Fitting a nanobody to the helices and strands of a sterol-binding protein

A protein surface that mixes exposed hydrocarbon with charged side chains poses a chemical problem: a partner must cover the oily groups without stripping water from polar ones and leaving them unpaired. The target here, a sterol-binding protein from Nitrospirillum or possibly one domain of it, presented such a surface. The binder was a nanobody, with three variable loops (CDR1 to CDR3) on a supporting framework. All structures and verdicts below came from computation, and no affinity was measured.

Target sequence: MVSVEDFIESVVGKLKTAIAAKPAPAKSLKIKIKDVGVVLANAATVEAQEGAADTVITVSRSDFENLASGKLNPQMAYLQGKIKIEGDPAAALQWLPFIQGKVS

Starting nanobody: QVQLQESGGGLVQAGGSLRLSCAASGSNLDNYIFGWYRQAPGKEREQVAGILGSSLIYYADSVKGRFTISRDNDTVYLQMNSLKPEDTAVYYCAADYAFSSGEPGEFDYWGQGTQVTVSS

Backbone model:
Amino acid sequence: MVSVEDFIESVVGKLKTAIAAKPAPAKSLKIKIKDVGVVLANAATVEAQEGAADTVITVSRSDFENLASGKLNPQMAYLQGKIKIEGDPAAALQWLPFIQGKVS
Amino acid sequence: QVQLQESGGGLVQAGGSLRLSCAASGSNLDNYIFGWYRQAPGKEREQVAGILGSSLIYYADSVKGRFTISRDNDTVYLQMNSLKPEDTAVYYCAADYAFSSGEPGEFDYWGQGTQVTVSS
Repeated sequence: MVSVEDFIESVVGKLKTAIAAKPAPAKSLKIKIKDVGVVLANAATVEAQEGAADTVITVSRSDFENLASGKLNPQMAYLQGKIKIEGDPAAALQWLPFIQGKVS
Repeated sequence: QVQLQESGGGLVQAGGSLRLSCAASGSNLDNYIFGWYRQAPGKEREQVAGILGSSLIYYADSVKGRFTISRDNDTVYLQMNSLKPEDTAVYYCAADYAFSSGEPGEFDYWGQGTQVTVSS
């Protein structure tokens, strides 16, 4: 199993790459990955740290992996309770293509 | 904070239709995701449909095109058409607060269930 630190660094790296390809959504995002860590994305900045954000997604590691790989549809995941969203759900869901690397 | 009561189950011939109802009570029901789940004997419970408000809707692939979820005020419906023996299960209404940072996973509120039996 990939270490928690390596997993979080991979998430940060993928988001940075995606933001370089397409401007980030206007509302900031915090992703809380249960038992793993937190990723904070605000405009061009992505950091593995706690902080304030306009929207918050909370998800298990396995469901996050399925979302990122495209195996799990974001709207279905939300309506199934697999992701929890604080703030405007539409704003938070705009980040899903960035998490999936589908922003080119 | 939310109470749910299902009705409308019963015995029906394959190819037939049933309409399940879920009477919901509580405050701020517009802020809840409602779902219909089913559990057949010896199988895991599965979500067949979900709804938030009147327009954000999910269906499982196994029921898409045959089942329709809808909401009218405090009642959530599941219209089940073209029923198959495989649809035989206890059907549950469930609700979960839409804007919470709580634990991801199971919905918080559940009804008692209503039996649907489809005979061939």

Residues were numbered sequentially along each chain, without an antibody numbering scheme. In the starting model, the binder's CDR1, CDR2 and framework met a helical patch spanning target Gln75 to Gln80, while CDR3 reached the strands around target Thr58 and Lys84. Every substitution was in the binder, and each mutant was compared with the parent sequence, the best design up to that point.

The mutant p.Leu56Ile + p.Ser101Arg + p.Gly102Trp came out far behind in the prediction. Binder Leu56 had rested against target Gln75, Tyr78 and Leu79, Ser101 had hydrogen-bonded to target Glu86, and Gly102 had only grazed the surface. The mutant could not be placed reliably on the target. Two much larger side chains may have crowded CDR3, but no single cause could be separated.

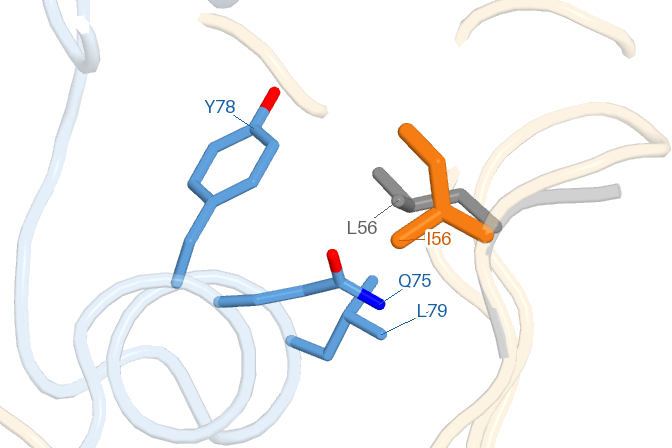
The p.Leu56Ile substitution overlaid on the parent pose near target Gln75, Tyr78 and Leu79, with the old side chain gray, the new one orange and target residues blue. Each close-up shows one of several predicted models, with close polar atoms joined by dashes; the discussion ignores those that don't recur across predictions.

The combination p.Tyr58Ser + p.Phe99Leu + p.Gly105Ser was predicted to bind better and became the parent sequence. In CDR2, Ser58 kept tyrosine's contact with target Met76 but gave up packing on Leu79 and Gln80 and a hydrogen bond to the latter. Binder Leu99 still met target Pro89, while Ser105 lost the backbone hydrogen bond to target Gly81. Binder Ser100 gained a hydrogen bond to target Lys84, Pro104 packed against that lysine, and Ser101 lost its bond to target Glu86. This mixed exchange did not clearly explain the gain.

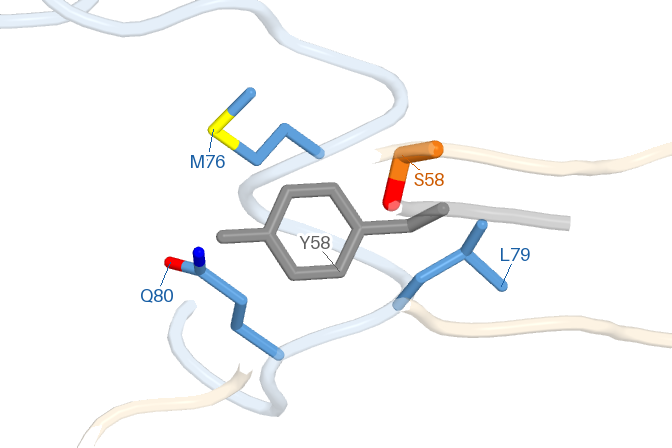
The p.Tyr58Ser substitution beside target Met76, Leu79 and Gln80.

Predicted binding was much weaker for p.Leu56His + p.Ile57Thr + p.Ser100Asp + p.Glu103Val, which had no dependable bound model. Histidine put a polar ring where binder Leu56 had covered target Tyr78 and Leu79, and valine could not reproduce Glu103's salt bridge to target Lys34. Either might have hurt, as might disturbing the hydrogen bonds from binder Ile57's backbone to target Gln75 and from Ser100 to target Lys84.

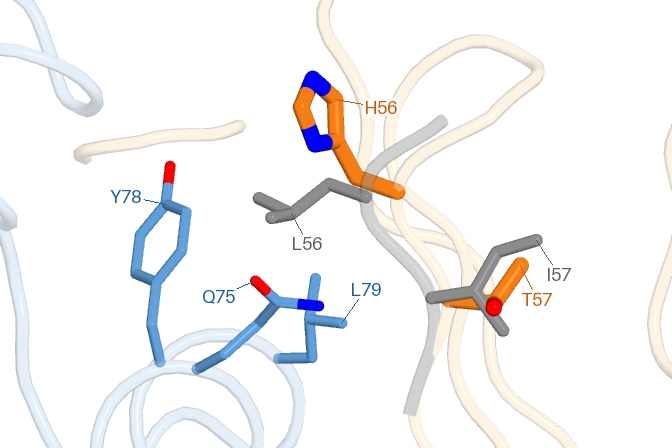
The p.Leu56His and p.Ile57Thr substitutions overlaid on the parent pose near target Gln75, Tyr78 and Leu79.

The pair p.Ser58Asn + p.Ser105Lys was predicted to be severely damaging, and its position on the target was uncertain. Binder Ser58 had touched target Met76, and Ser105 had lain at the fringe of target Gly81 and Lys84. A new positive charge beside that lysine was a plausible liability, though it was not tested alone.

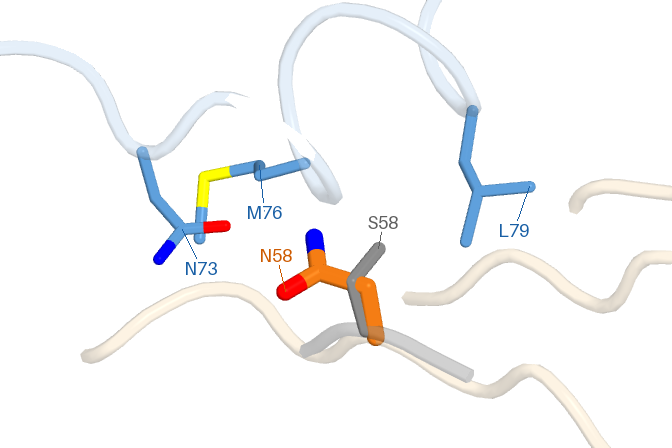
The p.Ser58Asn substitution overlaid on the parent pose near target Asn73, Met76 and Leu79.

On its own, p.Pro104Val was predicted to diminish binding sharply. Binder Pro104 had packed against target Thr58, Val59, Lys82 and Lys84, and with valine no convincing complex emerged. Both residues are nonpolar, but proline also restricts the backbone, and this version of CDR3 may have depended on that restraint.

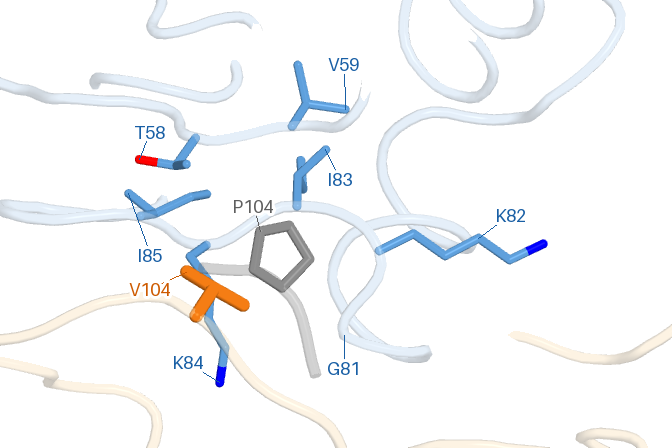
The p.Pro104Val substitution overlaid on the parent pose near target Thr58, Val59 and Gly81 to Ile85.

The reversion p.Ser58Tyr also came out far behind in the prediction, without a trustworthy pose. Tyrosine had fitted against target Met76, Leu79 and Gln80 in the starting design, so size alone was a poor explanation. Its effect apparently depended on the rest of the binder.

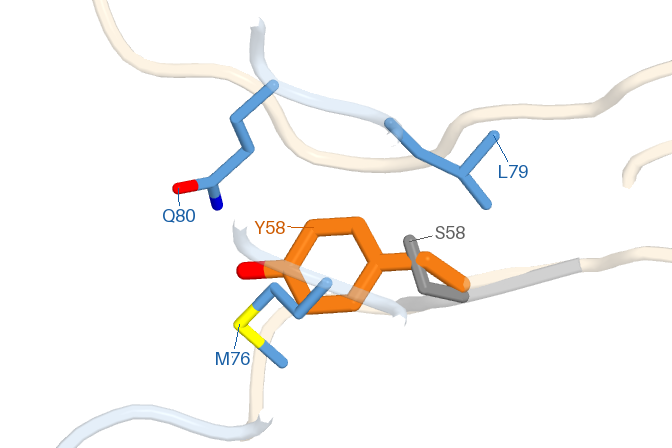
The p.Ser58Tyr substitution overlaid on the parent pose near target Met76, Leu79 and Gln80.

With p.Asn28Ser + p.Asp96Lys + p.Ser101Pro + p.Ser105Gly, the nanobody was predicted to bind far worse and found no settled position. Binder Asn28 had made no steady contact, Ser101 had leaned on target Glu86, and Ser105 had hardly met the surface. Binder Asp96, however, had formed a salt bridge with target Lys84, so reversing its charge could have turned attraction into repulsion.

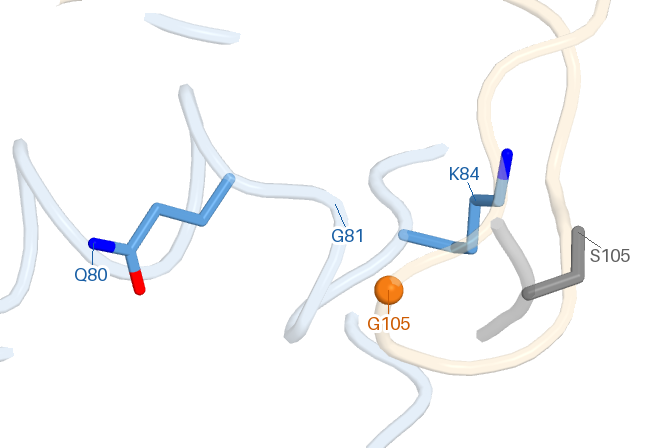
The p.Ser105Gly substitution overlaid on the parent pose near target Gln80, Gly81 and Lys84.

The mutant p.Ile57Thr + p.Ser58Tyr + p.Ala98Lys + p.Leu99Tyr had far weaker predicted binding, and its contacts could not be assigned. It added bulk at binder Ala98, whose backbone had bonded to target Tyr78, and at Leu99, beside target Pro89. Since p.Ser58Tyr alone had already been damaging in this parent, little could be learned about the other substitutions.

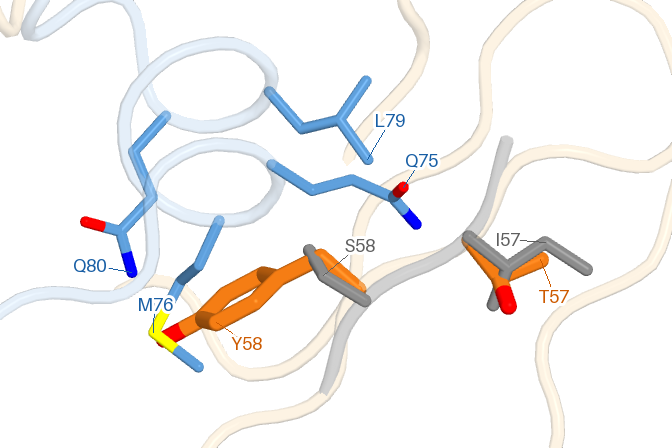
The p.Ser58Tyr and p.Ile57Thr substitutions overlaid on the parent pose near target Gln75, Met76, Leu79 and Gln80.

Introducing two phenyl rings, p.Leu52Phe + p.Gly102Phe, was predicted to be highly damaging. Binder Leu52 had packed against target Tyr78, while Gly102 had skimmed target Thr58, Lys84 and Glu86. No reliable pose resulted. Light contact at a glycine need not mean spare room, since the loop may need its flexibility.

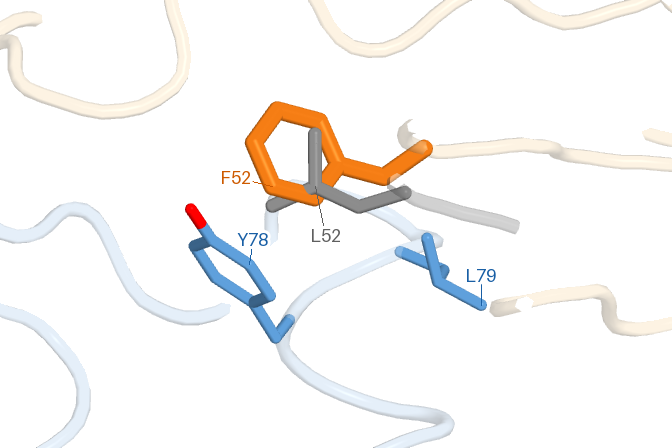
The p.Leu52Phe substitution beside target Tyr78 and Leu79.

The set p.Asn28Ser + p.Ser58Tyr + p.Asp96Gly + p.Leu99Ser fell far behind in the prediction and left the binding geometry unresolved. It removed the binder carboxylate paired with target Lys84 and the nonpolar side chain covering target Pro89. Both were possible costs, but p.Ser58Tyr again confounded the comparison.

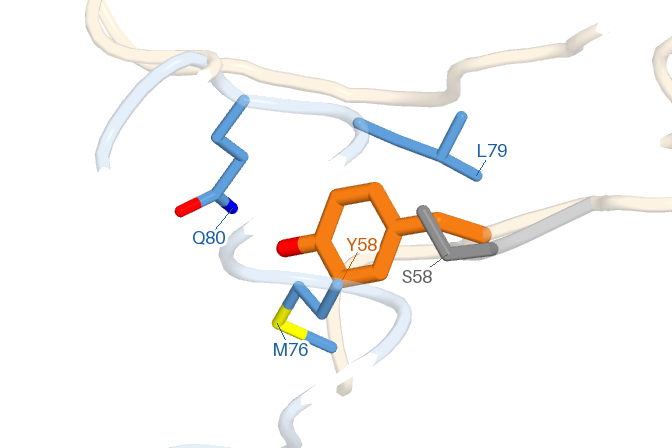
The p.Ser58Tyr substitution overlaid on the parent pose near target Met76, Leu79 and Gln80.

The mutant p.Ile51Met + p.Leu99Tyr + p.Ser100Thr + p.Ser105Glu was predicted to be tolerated, with no clear change, and the parent was retained. Binder Tyr99 packed against target Pro89 as leucine had, and Thr100 replaced a hydrogen bond to target Lys84 with packing. Binder Met51 and Glu105 stayed peripheral, and the glutamate formed no salt bridge despite the nearby lysine.

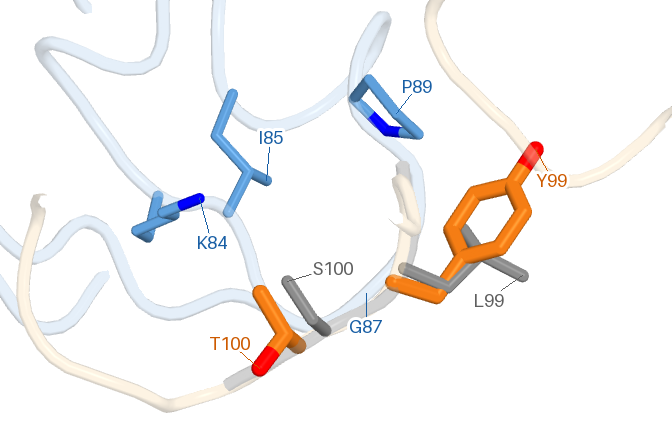
The p.Ser100Thr and p.Leu99Tyr substitutions beside target Lys84, Ile85, Gly87 and Pro89.

The single reversion p.Ser105Gly was predicted to boost binding and was carried forward. Where serine had made only glancing contact, binder Gly105 restored the backbone hydrogen bond to target Gly81. Binder Ser100 also exchanged its bond to target Lys84 for one between its own backbone and that of target Ile85. Lacking a side chain, glycine probably let the two main chains approach more closely.

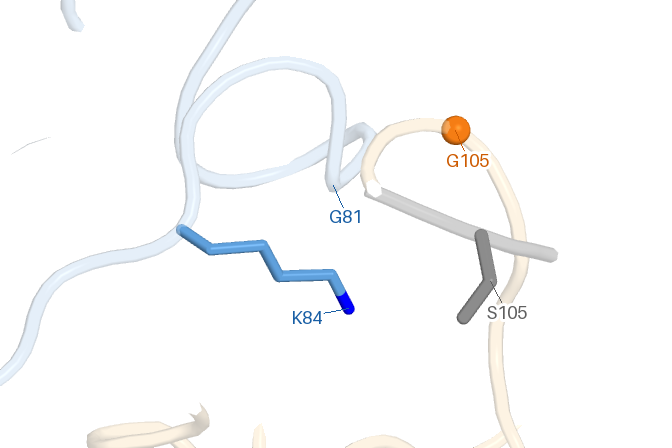
The p.Ser105Gly substitution beside target Gly81 and Lys84.

Against this new parent, p.Ile57Lys + p.Ser100Arg + p.Gly102His was predicted to bind much worse. Binder Lys57 preserved the backbone bond to target Gln75, and His102 gained packing and a hydrogen bond with target Lys84. However, Arg100 lost the backbone bond to target Ile85, and binder Ala98 and Leu99 lost their contacts with target Tyr78 and Pro89. The larger residues seemed to have unseated part of CDR3.

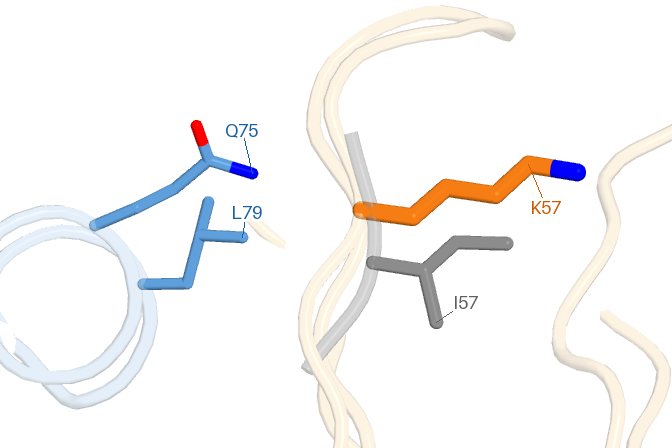
The p.Ile57Lys substitution beside target Gln75 and Leu79.

The double mutant p.Ala98Pro + p.Pro104Val came out ahead in the prediction and became the parent sequence. Binder Pro98 traded alanine's hydrogen bond to target Tyr78 for packing on that residue, and bonded to the backbone of target Ile85. Binder Val104 kept proline's contacts with target Thr58, Val59 and Lys84 and added Lys82 and Ile83, while the backbone of binder Glu103 bonded to target Lys84. Meanwhile, binder Ile33 and Leu52 drew away from target Tyr78, and Ser58 from target Met76. Valine had been damaging in an earlier parent, so Pro98, the restored Gly105 or both may have given the loop a shape that accommodated it.

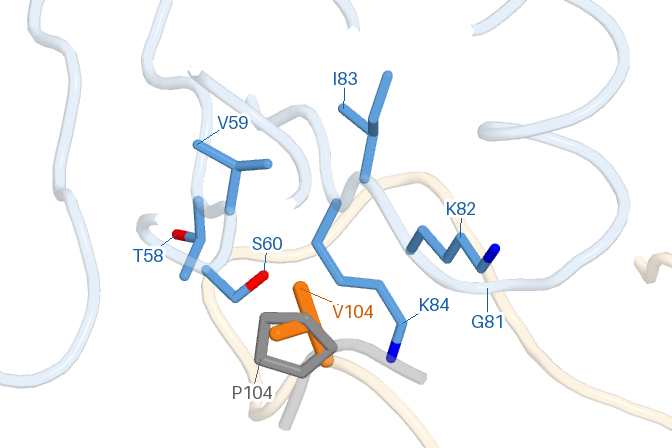
The p.Pro104Val substitution beside target Thr58 to Ser60 and Gly81 to Lys84.

Predicted binding dropped steeply with p.Leu99Ile + p.Ser100Asp. Binder Ile99 packed on target Ile85 instead of Pro89, and Asp100 lost the backbone bond to Ile85 while scarcely reaching target Lys84. Renewed contact between binder Leu52 and target Tyr78 evidently did not compensate.

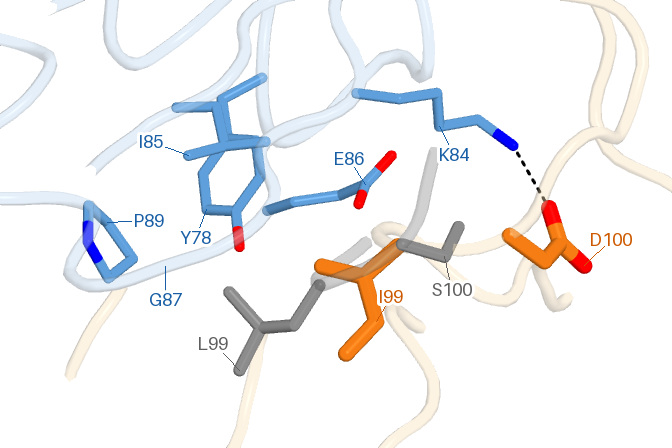
The p.Leu99Ile and p.Ser100Asp substitutions beside target Tyr78, Lys84 to Gly87 and Pro89.

The substitutions p.Tyr97Arg + p.Gly105Leu were predicted to be very damaging, and no credible complex was obtained. Arginine brought positive charge to a position that had brushed target Lys84, while leucine added bulk where binder Gly105 had bonded to target Gly81. Repulsion and crowding were both possible.

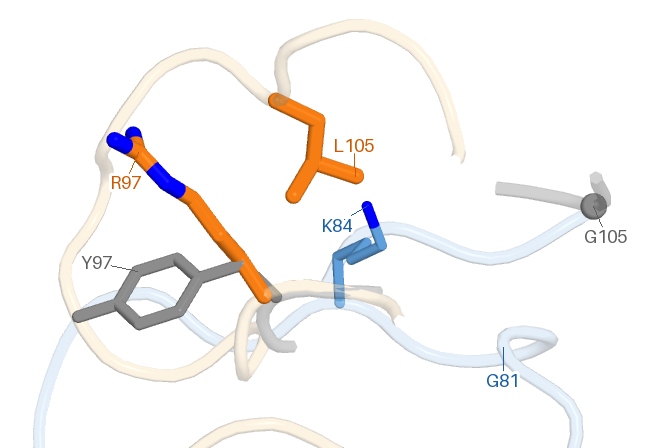
The p.Gly105Leu and p.Tyr97Arg substitutions overlaid on the parent pose near target Gly81 and Lys84.

The mutant p.Ser100Gly + p.Ser101Pro was predicted to bind worse. Binder Gly100 kept the backbone bond to target Ile85, and Pro101 still packed on target Glu86. The losses lay nearby, between binder Leu99 and target Pro89 and between the binder Glu103 backbone and target Lys84, suggesting a change in loop shape.

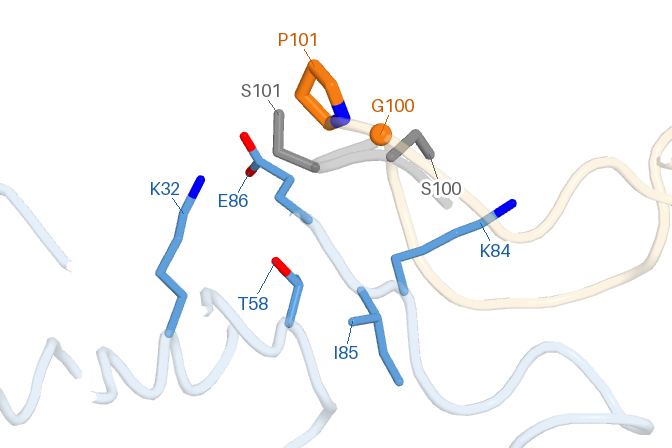
The p.Ser100Gly and p.Ser101Pro substitutions beside target Lys32, Thr58 and Lys84 to Glu86.

For p.Leu99Pro + p.Gly105Leu, predicted binding was far weaker and the pose was indeterminate. Proline constrained the backbone where binder Leu99 had reached target Pro89, and leucine again replaced the glycine bonded to target Gly81. The recurrence cast suspicion on Leu105 without isolating it.

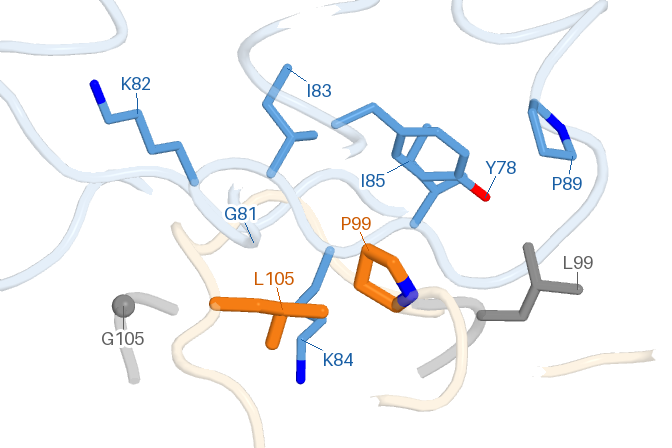
The p.Leu99Pro and p.Gly105Leu substitutions overlaid on the parent pose near target Tyr78, Gly81 to Ile85 and Pro89.

The mutant p.Ile33Val + p.Ser58Tyr + p.Asp96Asn + p.Leu99Tyr was predicted to be advantageous and replaced the parent. Binder Val33 kept contact with target Leu79, Tyr58 covered target Met76, Leu79 and Gln80 more fully than serine had, and Tyr99 reached target Tyr78 as well as Pro89. Neutral Asn96 gave up the salt bridge to target Lys84, but binder Asp108 took it over. The backbone bonds from binder Ile57 to target Gln75 and from Ser100 to target Ile85 disappeared. Broader aromatic packing may have outweighed those losses, although no substitution could be credited individually.

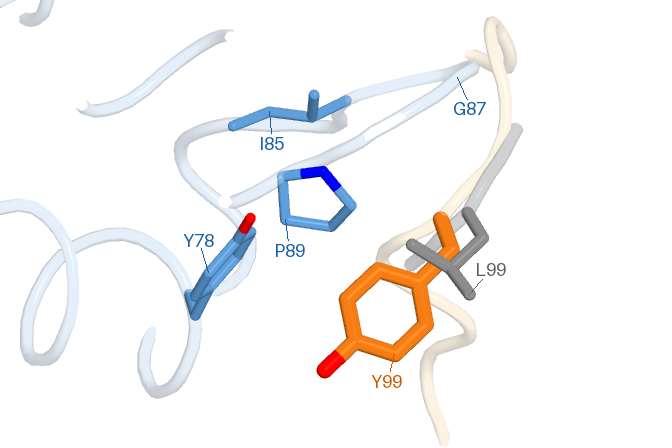
The p.Leu99Tyr substitution beside target Tyr78, Ile85, Gly87 and Pro89.

This mutant was the best design overall, with a confidently modelled interface and far stronger predicted binding than the start. After the reversions, it differed from the starting nanobody by p.Ile33Val + p.Asp96Asn + p.Ala98Pro + p.Phe99Tyr + p.Pro104Val.

Final nanobody: QVQLQESGGGLVQAGGSLRLSCAASGSNLDNYVFGWYRQAPGKEREQVAGILGSSLIYYADSVKGRFTISRDNDTVYLQMNSLKPEDTAVYYCAANYPYSSGEVGEFDYWGQGTQVTVSS

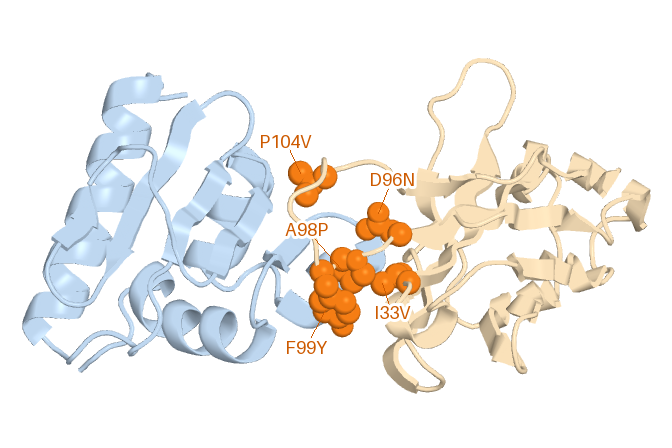
The final complex, with the target pale blue, the binder pale orange and side chains that differ from the start shown as orange spheres.

On the target's helical patch, the predictions favored nonpolar cover for Leu79 from binder Val33, Leu56 and Tyr58, with binder Gln47 bonding to its backbone and Phe107 resting on target Gln80. Target Tyr78 was met by binder Pro98 and Tyr99, and position 99 reached target Pro89 with leucine or an aromatic ring. Along the strands and adjoining loop, the predictions favored a closely fitted CDR3: compact, nonpolar Val104 against target Thr58, Val59 and Lys82 to Lys84, Ser101 bonded to target Glu86, and backbone bonds to target Gly81, Lys84 and Ile85. Glycine at binder position 105 had the clearest individual support, and target Lys84 kept an acidic partner, either Asp96 or Asp108, in each successive parent.

The predictions disfavored mutants with bulky residues at binder position 102, charged ones at 100, leucine at 105, replacements for Leu56 or added positive charge near target Lys84, although these were seen only in combination. Binder Tyr58 and Val104 were each damaging alone in one parent yet present in the best design, so their predicted value depended on the sequence around them.